A nanobody against a Bacteroidota peptidoglycan peptidase, mutation by mutation

The target is a peptidoglycan DD-metalloendopeptidase family protein from Bacteroidota, possibly a single domain of it.

Target sequence: MDLSFTQVLVDLASLGRINVLDLSIDPADYLHIDLSRSIAERISYDLSKPDECEAYITSELIRLGRNVACGGYLEERLIYRSQLFVEEGEKVRSIHLGMDFWCKAGTPVYVPVEGVLHGFKDNNDPGNYGPTIILAHSTQDITWYSLYGHLSRGSLKNLEIGQYMPAGSILGKIGTKEENGEYAPHLHFQLIQDLQGMIADYPGVCALKDLEFYQMNCPDPNLLLQI

Starting nanobody, numbered sequentially along the chain: QVQLVESGGGLVQAGGSLRLSCTASGRTEDIVATAWFRQAPGKERDRVSAITASTMLTWYHDSVKGRFTISRDNAKNTVYLQMNSLKPEDTAVYYCAAGEVNSYSPRLSWDYWGQGTQVTVSS

Nobody measured binding here: every structure and every effect described below was computed by a structure prediction model.

1. Round 1 made two mutations in the binder's CDR2, A50->W and T58->V. The pair underperformed the starting design in silico, so the incumbent stayed as it was. Both original residues had only grazed the target's L15, near the end of a helix. With the mutations in place, the model settled on no reliable placement, so no new contacts can be read. Tryptophan is far larger than alanine and may have been too bulky for position 50, but the round did not separate the two changes.

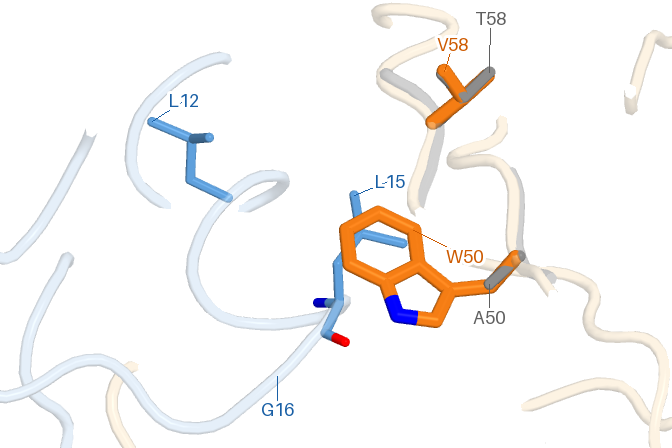
Binder mutations A50->W and T58->V near target residues L12, L15 and G16, with old side chains in gray, new ones in orange and the target in blue. Throughout, dashed lines are the polar contacts of just the one model drawn; only those that persist from model to model count as bonds in the text.

2. Round 2 tested L57->V, also in CDR2. The mutation was predicted to impair binding, and L57 was kept. In the incumbent, this leucine lay against the target's D11 and L12 on a helix, T139 on a strand and Q140 in a loop. Valine is just as greasy but shorter, and it probably could not cover the same surface. That remains an inference, since the variant's pose was too uncertain to show what V57 touched.

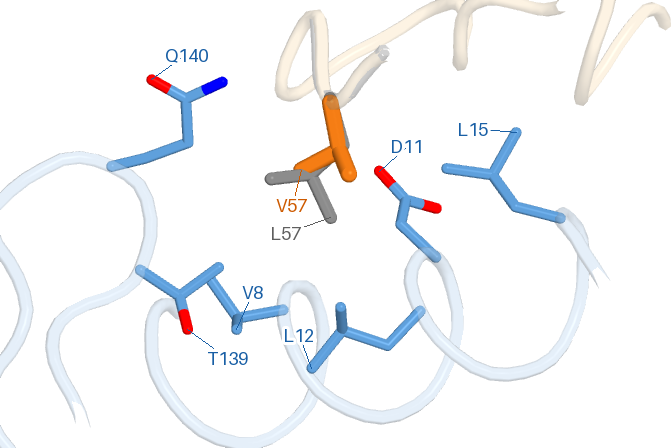
Binder mutation L57->V beside target residues V8, D11, L12, L15, T139 and Q140.

3. Round 3 moved to CDR1 with A33->P. The predicted effect was positive and large, and P33 was carried forward into a new incumbent. Alanine had made only marginal contact with the target's S14, a helix residue, whereas proline rested firmly against it. The likely reason is size: proline offers more nonpolar surface than alanine while remaining compact.

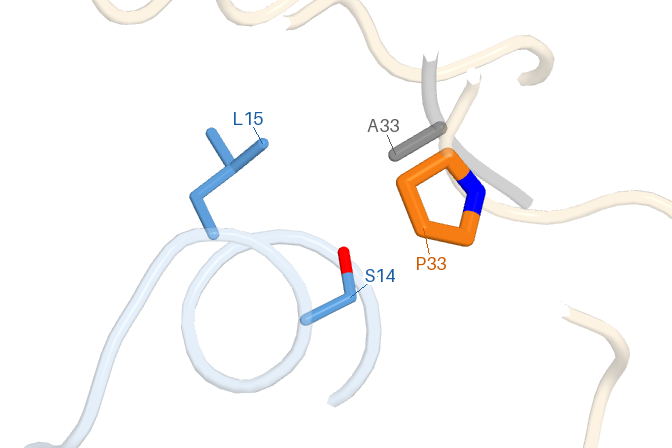
Binder mutation A33->P facing target residues S14 and L15.

4. Round 4 paired two CDR3 mutations, P106->L and L108->V. Together they underperformed the incumbent by a wide margin in silico, and neither was kept. The contacts do not explain this: neither original residue held a steady contact with the target in the incumbent, and the variant had no dependable pose. Nor could the round say which of the two mutations did the harm.

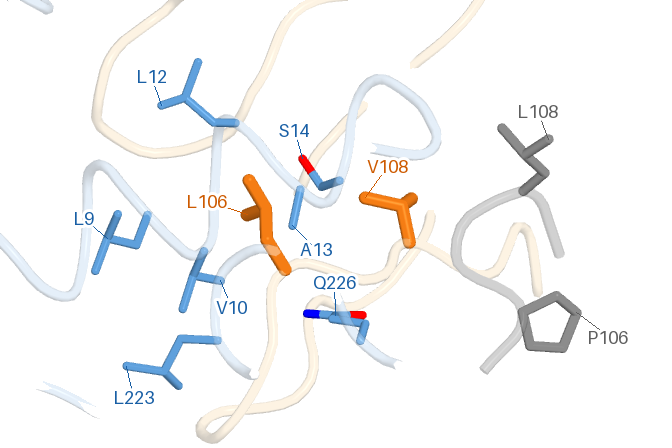
Binder mutations P106->L and L108->V near target residues L9, V10, L12, A13, S14, L223 and Q226.

5. Round 5 tried P106->L again, this time with V101->L, another CDR3 position. This pair outperformed the incumbent in silico, and both leucines were carried forward. Neither original residue had touched the target steadily. Now L101 lay against V10, while L106 covered L223, a helix residue, and its backbone hydrogen-bonded to the loop residue Q226. The binder's V32, in CDR1, also came into contact with V10. Greasy leucines meeting greasy target residues would plausibly help, though the credit belongs to the pair. The round also showed that L106 can sit in a successful design, which casts some suspicion on L108->V in round 4 without proving it guilty.

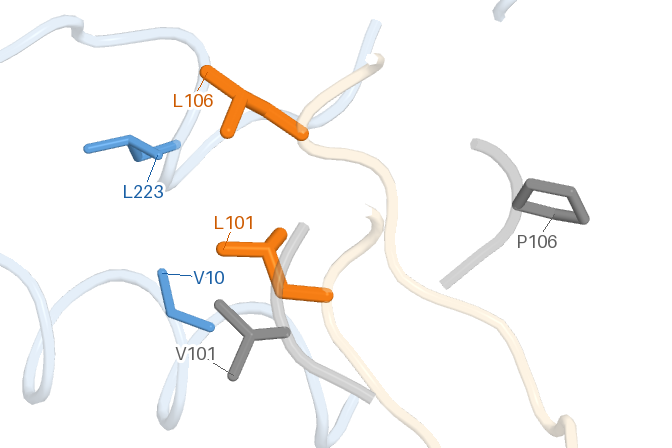
Binder mutations V101->L and P106->L with target residues V10 and L223.

6. Round 6 returned to CDR2 with A50->T. The mutation was predicted to improve binding, and T50 joined the incumbent. Where alanine had scarcely met L15, threonine made a proper contact with it. L57 gave up its contact with D11, evidently a tolerable price. The modest gain in side-chain size is the simplest explanation, and it sits comfortably beside the failure of the pair containing the much larger W50.

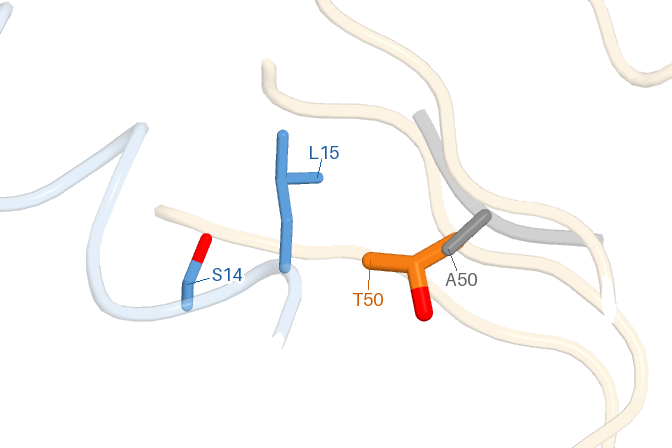
Binder mutation A50->T beside target residues S14 and L15.

7. Round 7 pushed the same position further with T50->L. The predicted effect was neutral, leaving the two designs about level, and T50 was retained. Leucine is greasier than threonine, yet it met S14 and L15 only lightly. Elsewhere, the side chain of R47, a framework residue, gained a hydrogen bond to the backbone of S14, and L57 recovered its contact with D11. Against that, T52 and W59 both lost their contacts with L15. These gains and losses may simply have cancelled out.

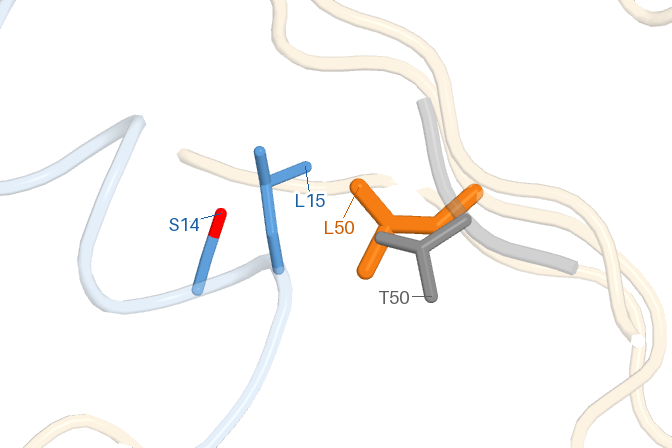
Binder mutation T50->L beside target residues S14 and L15.

8. Round 8 replaced the CDR1 proline with an aromatic residue, P33->Y. It was predicted to impair binding severely, so P33 stayed. The proline had been resting against S14; for the tyrosine, the model gave no trustworthy placement. A ring that large may not have fitted where compact proline did.

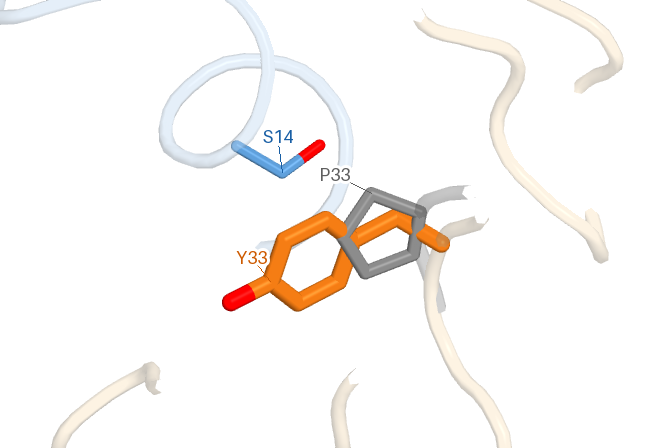
Binder mutation P33->Y facing target residue S14.

9. Round 9 tested T55->H in CDR2. The predicted effect was strongly negative, and T55 was kept. The threonine was closely engaged: it touched L3, V8, D11 and Q140, its side chain hydrogen-bonded to D11, and its backbone hydrogen-bonded to both D11 and Q140. Histidine kept V8 and Q140, with hydrogen bonds to Q140 from both side chain and backbone, but lost L3 and every contact with D11. Nearby, T52 lost its own hydrogen bond to D11, V32 left D11 and L57 left L12. R47 gained a bond to the backbone of S14, which evidently did not compensate. Histidine's bulkier ring probably disturbed a spot that suited a small hydroxyl-bearing side chain.

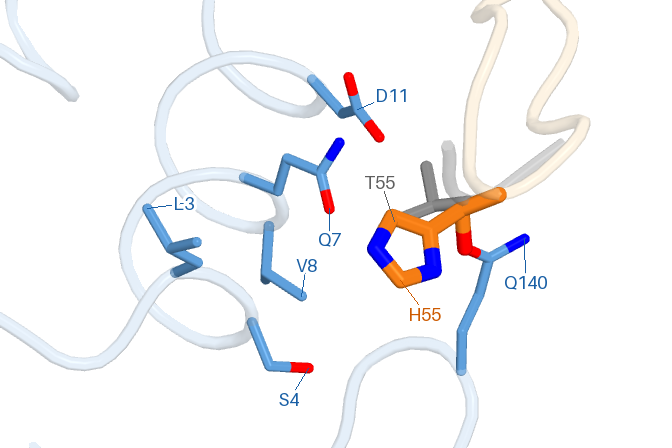
Binder mutation T55->H among target residues L3, S4, Q7, V8, D11 and Q140.

10. Round 10 changed two neighbors in CDR3, R107->K and L108->Q. The pair underperformed the incumbent heavily in silico, and both original residues remained. The side chain of R107 had been hydrogen-bonding to the backbone of Q226 and I227 while also lying against both. L108 had covered V10, A13, S14 and Q226, with a backbone hydrogen bond to Q226. No reliable pose emerged for the variant. Lysine preserves the positive charge, but glutamine puts a polar group where a greasy one had been, a plausible source of trouble. Still, the two effects cannot be separated.

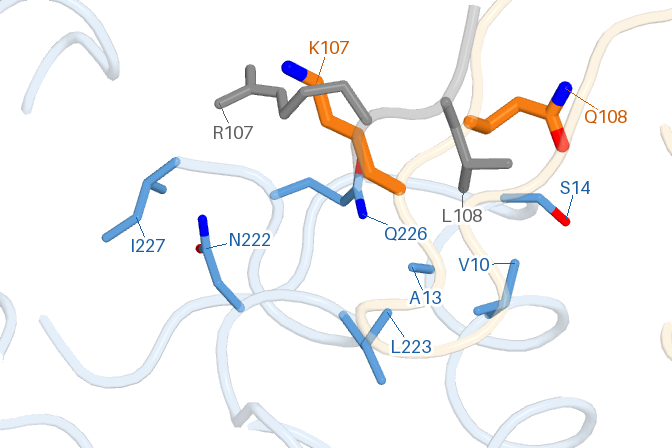
Binder mutations R107->K and L108->Q near target residues V10, A13, S14, N222, L223, Q226 and I227.

11. Round 11 came back to position 57 in CDR2 with L57->D. The mutation was predicted to impair binding by a large margin, and the leucine stayed. In this incumbent, L57 covered L12, L15, T139 and Q140. The model could not place the aspartate dependably. A negative charge is a poor match for a surface that includes two leucines, which probably accounts for much of the loss.

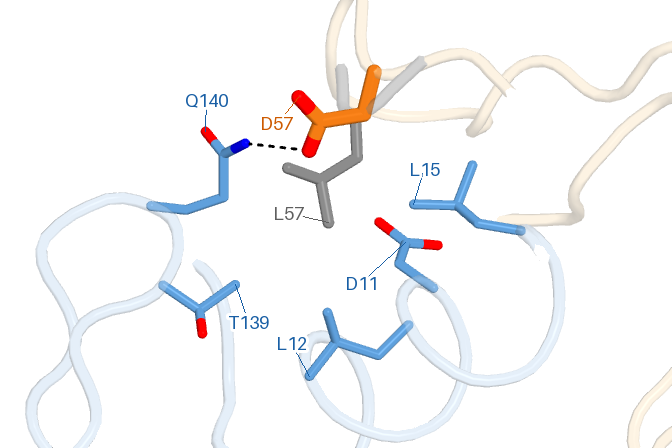
Binder mutation L57->D near target residues D11, L12, L15, T139 and Q140.

12. Round 12 tried the opposite charge at the same place, L57->K. Again the predicted effect was negative and large, and L57 survived. The contacts at stake were the same as in round 11, and again the new side chain had no dependable position. Since both signs of charge failed, the likelier problem is losing a greasy side chain, not choosing the wrong charge.

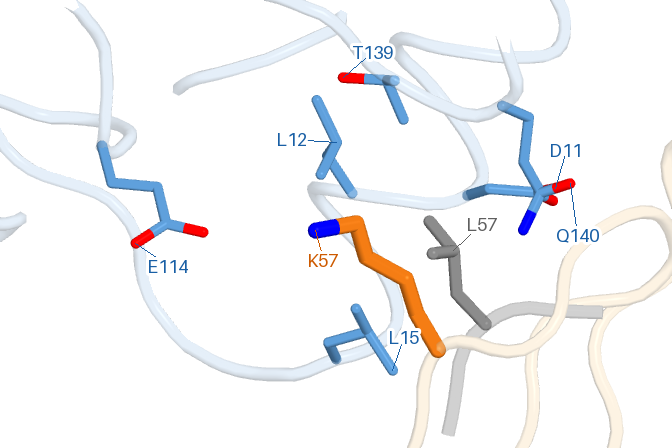
Binder mutation L57->K near target residues D11, L12, L15, E114, T139 and Q140.

13. Round 13 stripped the CDR1 position back to the smallest residue, P33->G. This variant underperformed the incumbent by a wide margin in silico, and P33 was kept. Glycine has no side chain to offer, and the steady contact with S14 disappeared. V32 next door also let go of D11, and L57 lost L12. Missing nonpolar surface at position 33 is the simplest reading.

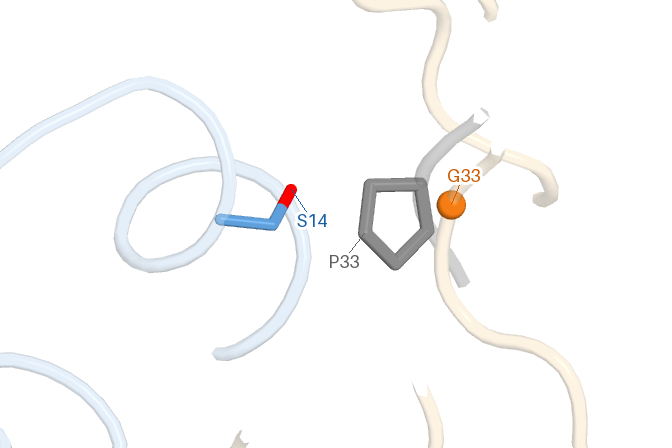
Binder mutation P33->G facing target residue S14.

14. Round 14 combined P33->G with T50->Q in CDR2. The pair was predicted to impair binding, and neither mutation was adopted. Q50 did find partners: its side chain hydrogen-bonded to the backbone of S14 and lay against L15. T55 also gained Q7, and L57 gained D11. But G33 again lacked a steady contact, V32 lost both V10 and D11, and T52 lost its hydrogen bond to D11. The new contacts apparently did not make up for those losses. The deficit was smaller than with G33 alone, which may hint that Q50 helped, but it was never tested by itself.

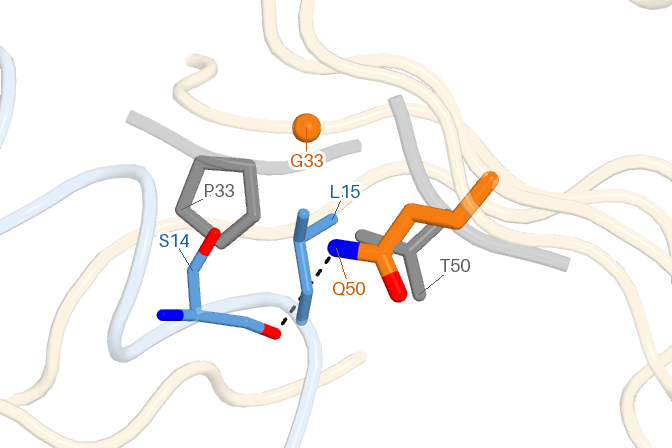
Binder mutations P33->G and T50->Q beside target residues S14 and L15.

The best design overall was therefore the incumbent from round 6, carrying A33->P, V101->L, P106->L and A50->T. It outperformed the starting nanobody by a large margin in silico.

Best design: QVQLVESGGGLVQAGGSLRLSCTASGRTEDIVPTAWFRQAPGKERDRVSTITASTMLTWYHDSVKGRFTISRDNAKNTVYLQMNSLKPEDTAVYYCAAGELNSYSLRLSWDYWGQGTQVTVSS

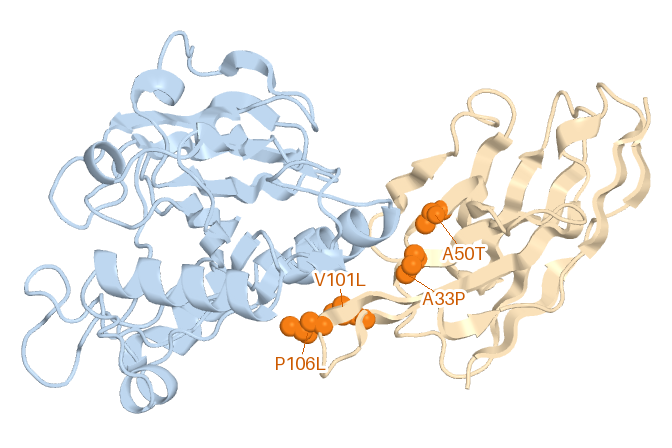
The whole modelled complex, with the target in pale blue, the binder in pale orange and the side chains that differ from the start as orange spheres.

What the predictions favor on this target is a compact, mostly greasy fit to the helix running from Q7 to L15, anchored at D11 and extended to the region from L223 to I227.

Position 33 called for a small nonpolar side chain against S14: proline was favored over alanine, glycine and tyrosine. Position 50, beside L15, favored threonine over alanine and accepted leucine equally well; tryptophan appeared only in a losing pair, so its own effect is unknown. Position 57 wanted leucine itself, because shorter valine and both charged replacements were predicted to do worse. At position 55, threonine's contacts with D11 looked worth protecting, and histidine is best avoided.

In CDR3, leucines at 101 and 106 were favored together, facing V10 and L223. R107 and L108 appear worth keeping, although their replacements were tested only in pairs, so the case for each alone remains open.